The target was a DUF982 domain-containing protein from Mesorhizobium.

Target sequence: MRSFSSPVYVRTDRLGLCYGVDHVQKAAEQLRKWSKRGPRWHKAMILCQSALEGDPIDPQIIRKAFQAAAKEADMLFPSD

Starting nanobody (VHH), numbered sequentially along the chain: QVQLQESGGGLVQAGGSLRLSCAGSGRNFEEFIFAWFRQAPGKEREFVSSILWSIGVAVYRDSVKGRFTIARDNAANAVYLQMNSLKPEDTAVYYCAAIDANTFRRYWGQGTQVTVSS

The predicted pose of the binder on its target:
């Protein structure tokens, strides 16, 4: 299992509700749904795909890239 | 159905250059990522470079930045990997991959051998 050290919380279609993304498979699934696909989305997507193909990628590197993609897409949910 | 054909591999001395090509067919690639992976004998396959077809943005493995360049050719439906300043550690079979960003379906070419002699 490729788990993040802590979840990345992303927006849902309900105001005030969020969804916690805590591993690589969930991150890849979220990235697929987003329509804003810039450079941060590209990096996050390819890291997820590489990890799912068996590349030994540190999940915390993927978490950081996913968080940047969420911010780029205006999907990052404010936490803490 | 997506089909990928790599070409351009071969034997080259350290410091030399090669250009790999990956020709795609079977559909429109507008919402695809094209990527190069490589695998040396006895090692796991590793990411080399990728390009987001729609906007032409590239990502590179750190060890190849500044030496390798990925580019697309929309008219030829192809992606190229220009490999400069080749080192013996670049020796591997290079695989082209096409990734449908909407379905996550991945398509692989058959691979092309790159051998860099010292």
């Amino acid at each position: 299992m490729r788990s993040f050290s802590s979840p990345v919380y992303v927006r849902t279609d309900r105001l005030g509700l969020c969804y916690g993304v805590d591993h690589v498979q969930k991150a890849a699934e979220q990235l697929r749904k987003w329509s804003k696909r810039g450079p941060r989305w590209h990096k996050a997507m390819i890291l997820c795909q590489s990890a799912l193909e068996g590349d030994p990628i540190d999940p915390q590197i993927i978490r950081k890239a996913f968080q940047a993609a969420a911010k780029e897409a205006d999907m990052l949910f404010p936490s803490d | 159905q997506v089909q990928l054909q790599e070409s351009g591999g071969g034997l080259v001395q350290a410091g030399g250059s090669l250009r790999l090509s990956c020709a795609g067919s079977g559909r429109n690639f507008e919402e695809f990522i094209f990527a190069w992976f490589r695998q040396a004998p006895g090692k796991e396959r590793e990411f080399v470079s990728s390009i987001l077809w729609s906007i032409g943005v590239a990502v590179y493995r750190d060890s190849v930045k500044g030496r390798f360049t990925i580019a697309r050719d929309n008219a030829a439906n192809a992606v190229y990997l220009q490999m400069n300043s080749l080192k013996p550690e670049d020796t591997a079979v290079y695989y082209c991959a096409a990734i449908d960003a909407n379905t996550f379906r991945r398509y692989w070419g058959q691979g092309t051998q790159v051998t860099v002699s010292s």

All structures and binding outcomes described here were computed, and none was measured experimentally.

## Trial 1: Arg106Leu

Arg106Leu, in the binder's CDR3, was predicted to be severely damaging relative to the starting design. The arginine had formed a salt bridge with target Glu53 and a hydrogen bond with target Gln49, lying against both. Leucine can form neither bond, which probably explains why the variant could not be placed reliably on the target. The starting design remained the current lead.

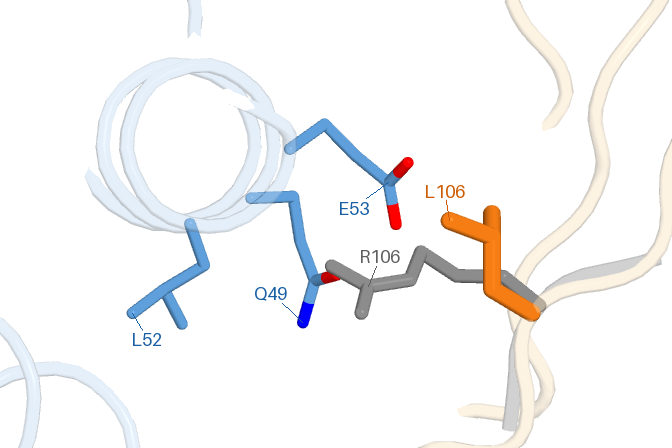
Arg106Leu overlaid on the earlier pose near target Gln49, Leu52 and Glu53, with the old side chain in gray, the new one in orange and target residues in blue. In every panel, a dashed line is a polar contact in that particular model; a bond that most other predictions lack is treated as absent in the text.

## Trial 2: Leu52Phe

With Leu52Phe in CDR2, the modelled interface improved. Leucine had contacted target Trp41 and His42, whereas phenylalanine also reached Met45 and Ile46, suggesting that a broad, nonpolar ring covered this helical surface more fully. The pose shifted: binder Ile33 moved from target Trp41 and His42 to Ile46 and Gln49, and binder Phe37 from target Ser50 to Glu53. This variant became the current lead.

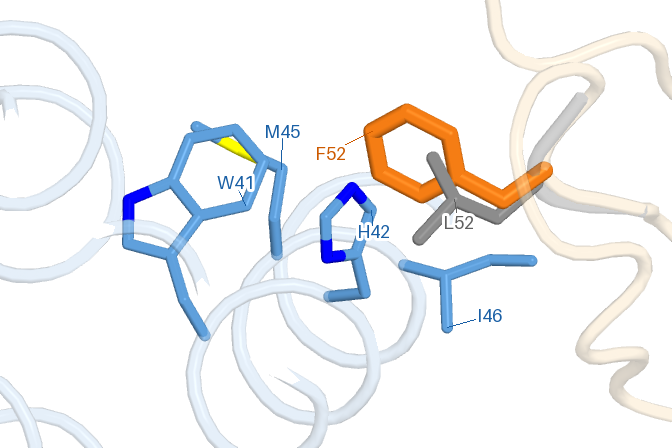
Leu52Phe beside target Trp41, His42, Met45 and Ile46, with the old binder overlaid on the new pose.

## Trial 3: Ala101Val

The CDR3 mutation Ala101Val was predicted to be damaging. Alanine had only grazed target Arg32, Trp41 and Met45. Valine rested against Trp41, but the binder shifted, its Ile33 exchanging target Ile46 and Gln49 for His42 and its Phe37 leaving target Glu53. The added bulk may have displaced the binder, at a cost that new framework contacts did not repay. Alanine was retained.

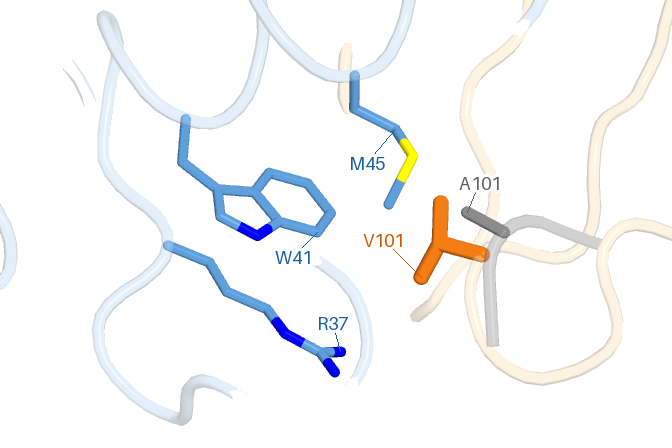
Ala101Val near target Arg37, Trp41 and Met45.

## Trial 4: Ile55Phe

The modelled interface deteriorated when Ile55Phe was introduced into CDR2. Isoleucine had lain against target His42, while phenylalanine merely brushed target Arg37, Gly38 and Pro39. The neighbouring binder Ser54 also lost its hydrogen bond to His42. The ring therefore appeared to give up useful interactions without finding a substitute, and it was not carried forward.

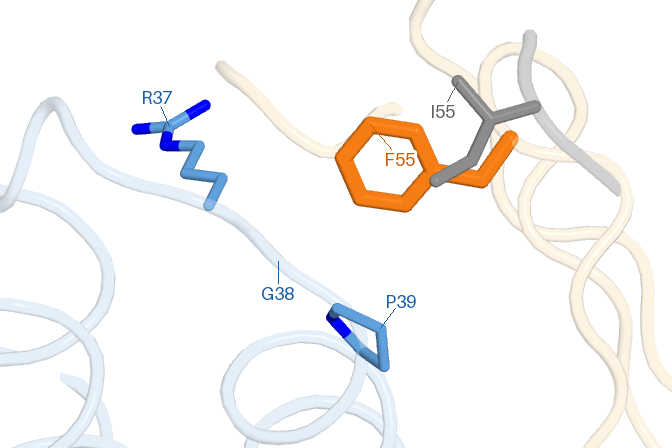
Ile55Phe near target Arg37, Gly38 and Pro39, with the old binder overlaid on the new pose.

## Trial 5: Ile33Met

Ile33Met, in CDR1, caused a large deterioration of the modelled interface and was discarded. In the current lead, Ile33 sat against target Met45, Ile46 and Gln49. No dependable binding arrangement emerged with methionine. Although also hydrophobic, it is longer and more flexible, and may have fitted this helical surface less snugly than the compact, branched isoleucine.

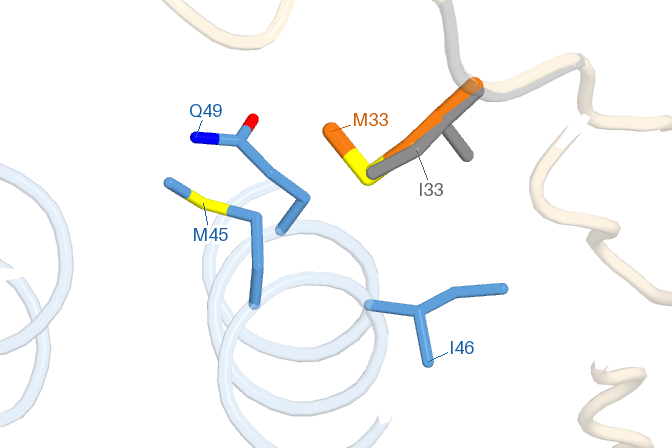
Ile33Met overlaid on the earlier pose beside target Met45, Ile46 and Gln49.

## Trial 6: Ile51Leu

The CDR2 mutation Ile51Leu was predicted to be highly damaging, leaving the binder's position on the target uncertain. Ile51 had made only a glancing contact with target Ile46, so the contacts did not explain the result. This residue commonly faces into the nanobody core, and altered branching might have disturbed the support of CDR2. The current lead was unchanged.

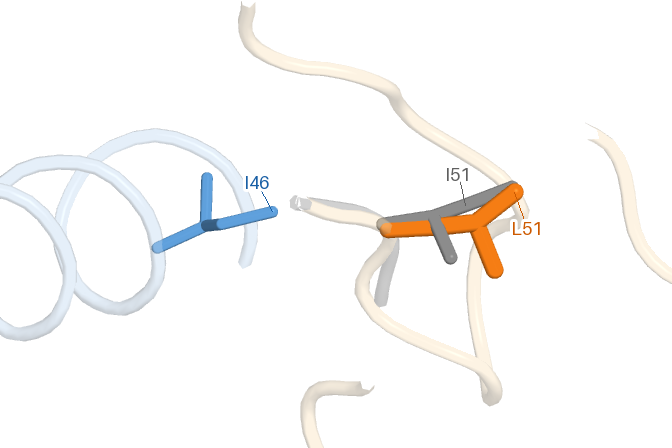
Ile51Leu overlaid on the earlier pose near target Ile46.

## Trial 7: Phe52Tyr

Phe52Tyr, which added a hydroxyl to the CDR2 ring, was predicted to be damaging. Tyrosine kept target Trp41 and His42, but lost Met45 and Ile46 and met Arg37 instead. As the pose shifted, binder Ile33 returned to target Trp41 and His42, and binder Phe37 left target Glu53, undoing much of the rearrangement seen with Leu52Phe. The polar hydroxyl probably suited the hydrophobic Met45 and Ile46 surface poorly, and phenylalanine was kept.

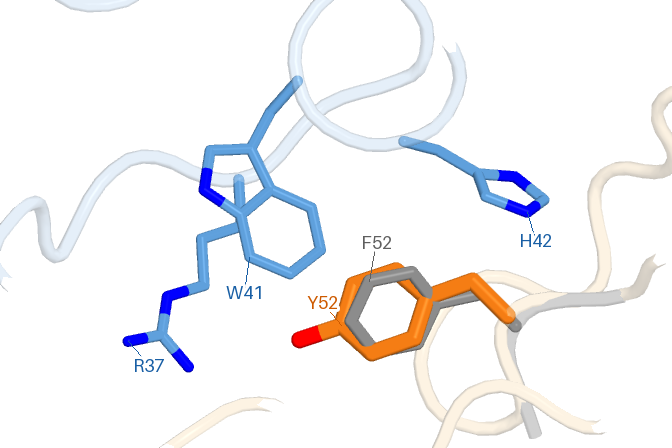
Phe52Tyr beside target Arg37, Trp41 and His42, with the old binder overlaid on the new pose.

## Trial 8: Phe52Ile

At the same binder position, Phe52Ile made the modelled interface deteriorate sharply. The ring's coverage of target Trp41, His42, Met45 and Ile46 gave way to an unreliable model of the complex. Since the starting leucine had supported a defined pose, smaller size alone seemed an insufficient explanation. Branching next to the backbone may also have been unsuitable. The mutation was not adopted.

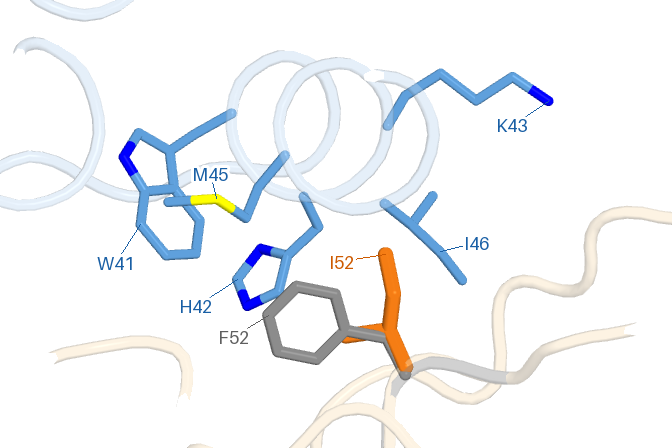
Phe52Ile overlaid on the earlier pose near target Trp41, His42, Lys43, Met45 and Ile46.

## Trial 9: Phe104Tyr

In CDR3, Phe104Tyr was predicted to be strongly damaging. Phenylalanine had nestled among target Ala28, Glu29, Arg32, Met45 and Gln49, whereas the tyrosine variant could not be positioned with confidence. Several of these neighbours are polar, but their side chains also present nonpolar carbon atoms. The site may have offered neither room nor a suitably placed partner for a hydroxyl. Phe104 was retained.

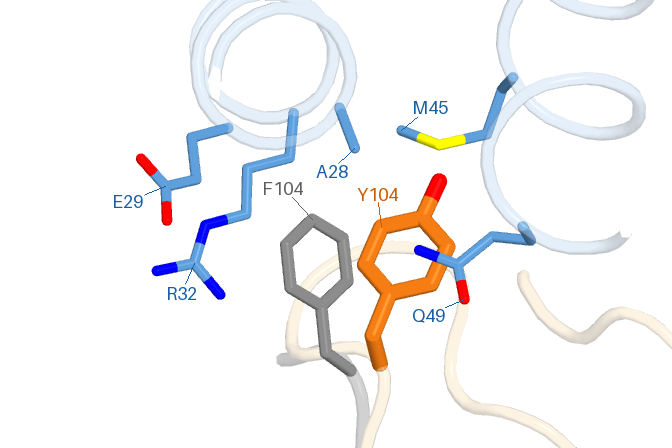
Phe104Tyr overlaid on the earlier pose among target Ala28, Glu29, Arg32, Met45 and Gln49.

## Trial 10: Thr103Glu

A large deterioration of the modelled interface followed Thr103Glu in CDR3, and the variant was dropped. Thr103 had been linked to target Arg32 by a backbone hydrogen bond. Glutamate could in principle pair with that arginine, yet no credible complex was obtained. The contacts gave no clear reason, although replacing a short, branched residue might have changed the loop's conformation.

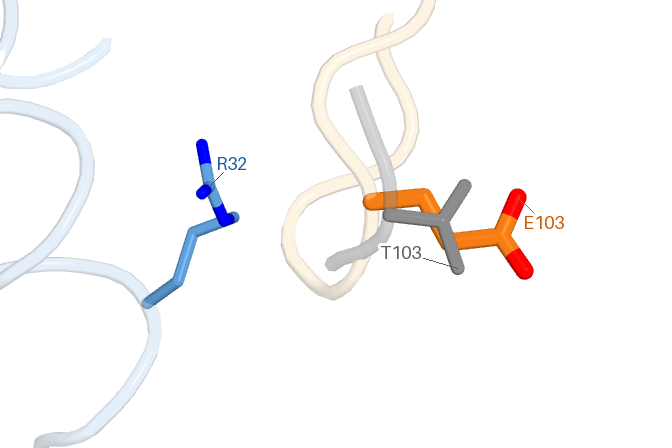
Thr103Glu near target Arg32.

## Trial 11: Phe52Val

Phe52Val, in CDR2, was predicted to be severely damaging and yielded no well-defined pose. Valine was probably too short to span target Trp41, His42, Met45 and Ile46 as the ring had. Like isoleucine, it also branches next to the backbone, consistent with this position needing bulk farther out along the side chain. The current lead kept phenylalanine.

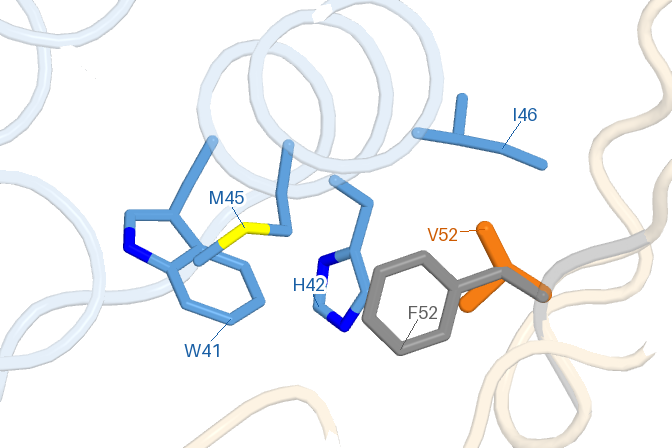
Phe52Val overlaid on the earlier pose near target Trp41, His42, Met45 and Ile46.

## Trial 12: Val57Leu

The CDR2 mutation Val57Leu was predicted to be advantageous. Valine had contacted target His42, while leucine lay against target Lys43 and Ile46 instead. Its greater reach plausibly allowed better hydrophobic contact with Ile46 and the aliphatic part of the lysine. The variant, carrying both Leu52Phe and Val57Leu, became the current lead.

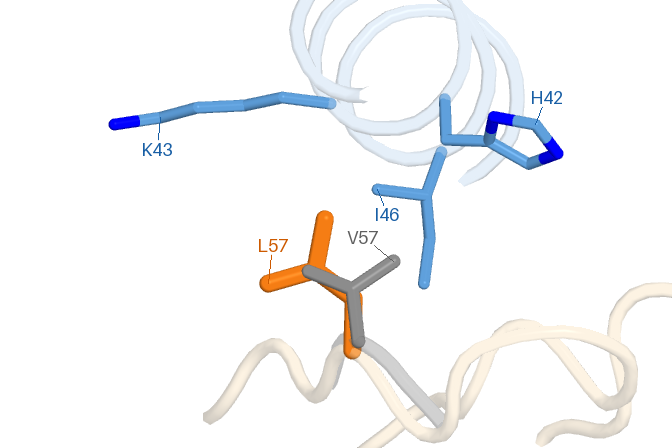
Val57Leu beside target His42, Lys43 and Ile46.

## Trial 13: Phe104Leu

With Phe104Leu in CDR3, the modelled interface deteriorated greatly. Leucine preserved contact with target Ala28, Arg32 and Met45 but no longer reached Glu29 or Gln49. Binder Ile99 meanwhile moved from target Glu53 to Gln49. Taken with the tyrosine result, this suggested a site closely matched to phenylalanine, which leucine underfilled. The mutation was rejected.

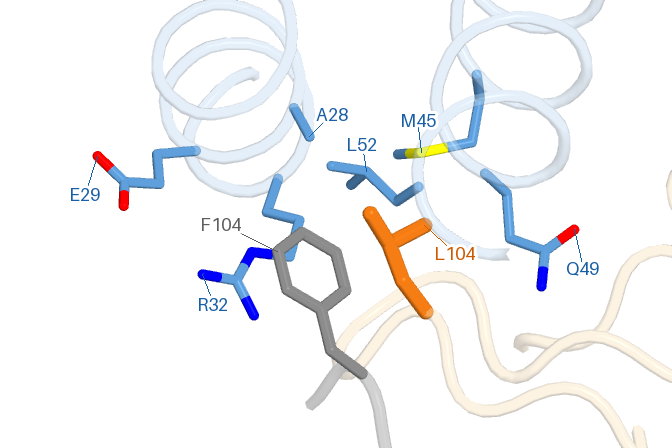
Phe104Leu among target Ala28, Glu29, Arg32, Met45, Gln49 and Leu52.

## Trial 14: Asn102Gln

Asn102Gln, also in CDR3, was predicted to be highly damaging. Asparagine had formed a hydrogen bond with Arg37 in a target loop, and the variant could not be reliably placed. Because glutamine carries the same amide one methylene farther out, the result pointed to a requirement for side-chain length or loop geometry beyond polarity alone. Asparagine stayed in the current lead.

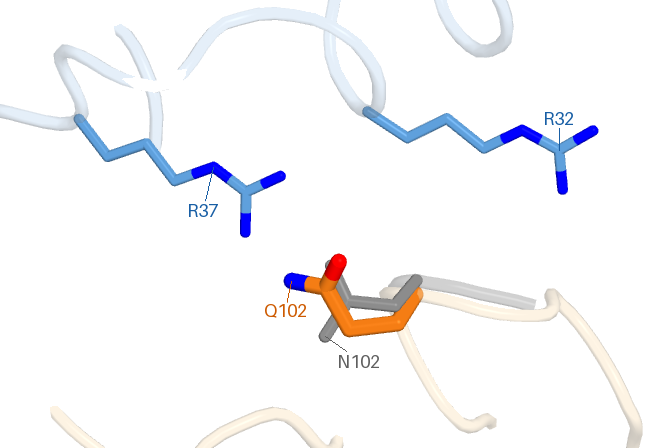
Asn102Gln overlaid on the earlier pose near target Arg32 and Arg37.

## Trial 15: Phe52Tyr with Leu57 present

Introduced into the current lead, which now contained Leu57, Phe52Tyr was predicted to be severely damaging. Tyrosine formed a hydrogen bond with target Arg37 and still touched Trp41, but lost His42, Met45 and Ile46. In the shifted pose, binder Ile33, Phe37 and Phe47 parted from target Gln49, Glu53 and Asp55, respectively. The hydrogen bond and other new contacts, including binder Leu57 with target Pro39, apparently could not replace the ring's hydrophobic fit. Phenylalanine was again kept.

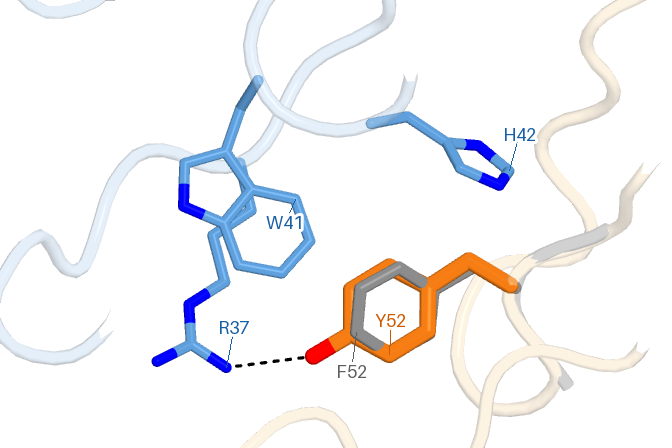
Phe52Tyr near target Arg37, Trp41 and His42, with the old binder overlaid on the new pose.

## Trial 16: Ile55Leu

The modelled interface deteriorated steeply with Ile55Leu in CDR2, and the mutation was set aside. Isoleucine had rested against target His42, but its isomer produced no trustworthy pose. That contact alone did not account for so large an effect. As phenylalanine had also fared poorly here, isoleucine's branching near the backbone may have helped to shape the loop.

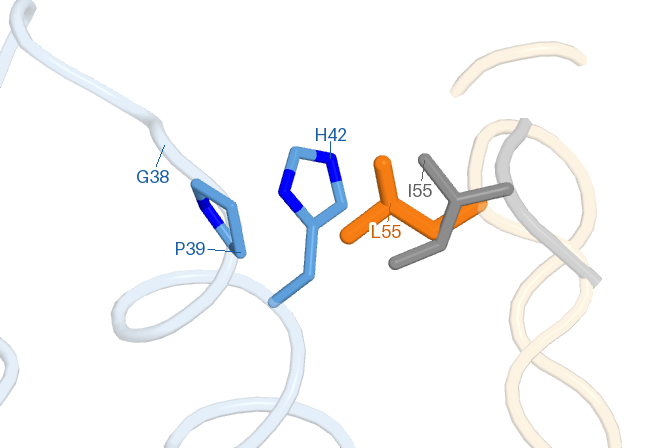
Ile55Leu overlaid on the earlier pose near target Gly38, Pro39 and His42.

## Trial 17: Arg106Trp

Arg106Trp, in CDR3, was predicted to be strongly damaging, with the binder's placement left unresolved. In the current lead, arginine lay along target Glu53 and formed a salt bridge with it. Tryptophan offers a large surface but, like leucine, no positive charge, so both results suggested that the ion pair mattered. Arginine was retained.

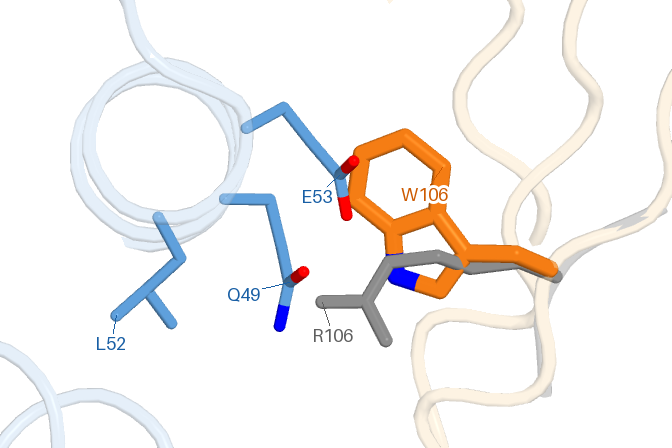
Arg106Trp overlaid on the earlier pose near target Gln49, Leu52 and Glu53.

## Trial 18: Ile99Leu

With Ile99Leu in CDR3, the modelled interface improved. Isoleucine had contacted target Glu53, whereas leucine rested against target Gln49, which binder Phe104 ceased to touch. An uncharged glutamine may have been a better neighbour for a hydrophobic side chain than the glutamate paired with binder Arg106, although this exchange of contacts did not establish the cause. The mutation was carried forward.

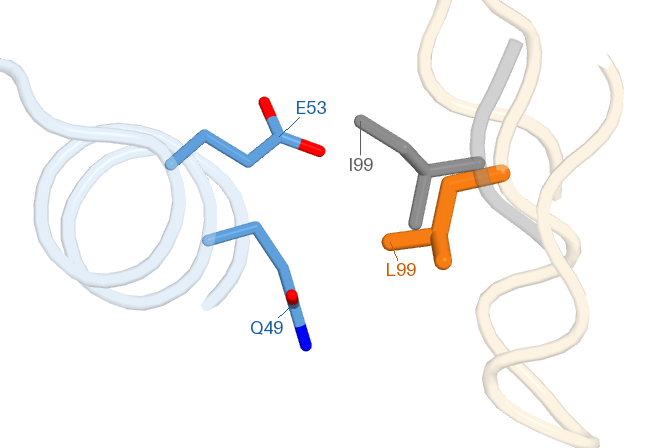
Ile99Leu beside target Gln49 and Glu53.

## Final design

The best design overall combined Leu52Phe, Val57Leu and Ile99Leu. It was predicted to be a large improvement on the starting nanobody, although confidence in its modelled interface was moderate.

Final sequence: QVQLQESGGGLVQAGGSLRLSCAGSGRNFEEFIFAWFRQAPGKEREFVSSIFWSIGLAVYRDSVKGRFTIARDNAANAVYLQMNSLKPEDTAVYYCAALDANTFRRYWGQGTQVTVSS

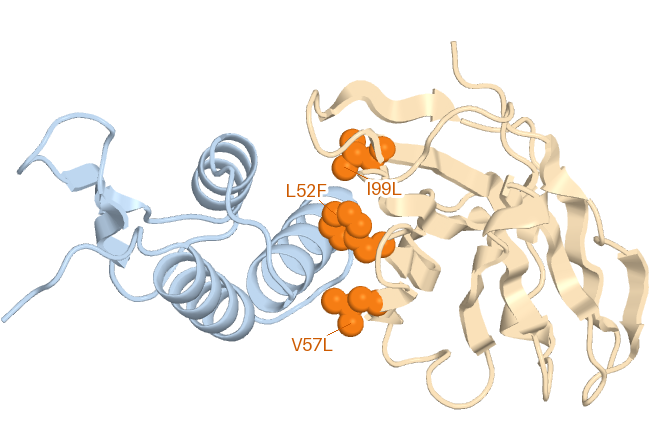
The whole final complex, with the target in pale blue, the binder in pale orange and side chains that differ from the start as orange spheres.

## What the predictions favored

The predictions favored closely fitted hydrophobic side chains along the target helix running from Trp41 to Glu53. Binder Phe52 covered target Trp41, His42, Met45 and Ile46, supported by Ile33 against target Met45, Ile46 and Gln49. Leucine was preferred at binder position 57, beside target Lys43 and Ile46, and at position 99, beside target Gln49. Binder position 104 called for phenylalanine among target Ala28, Glu29, Arg32 and Met45.

Polar interactions accompanied this packing. The models favored a positively charged arginine at binder position 106 opposite target Glu53, and the short amide of Asn102 opposite target Arg37. The final design also retained hydrogen bonds from binder Ser54 to target His42, and a backbone hydrogen bond between binder Thr103 and target Arg32.

On the binder, the predictions argued against tyrosine at 52 or 104, isoleucine or valine at 52, leucine at 104, and hydrophobic replacements for Arg106. They also disfavored the larger residues tried at 101, 102 and 103, and the replacements tried for Ile33, Ile51 and Ile55. Chemical similarity was a poor guide, since exchanging isoleucine for leucine was predicted to be advantageous at 99 but severely damaging at 51 and 55.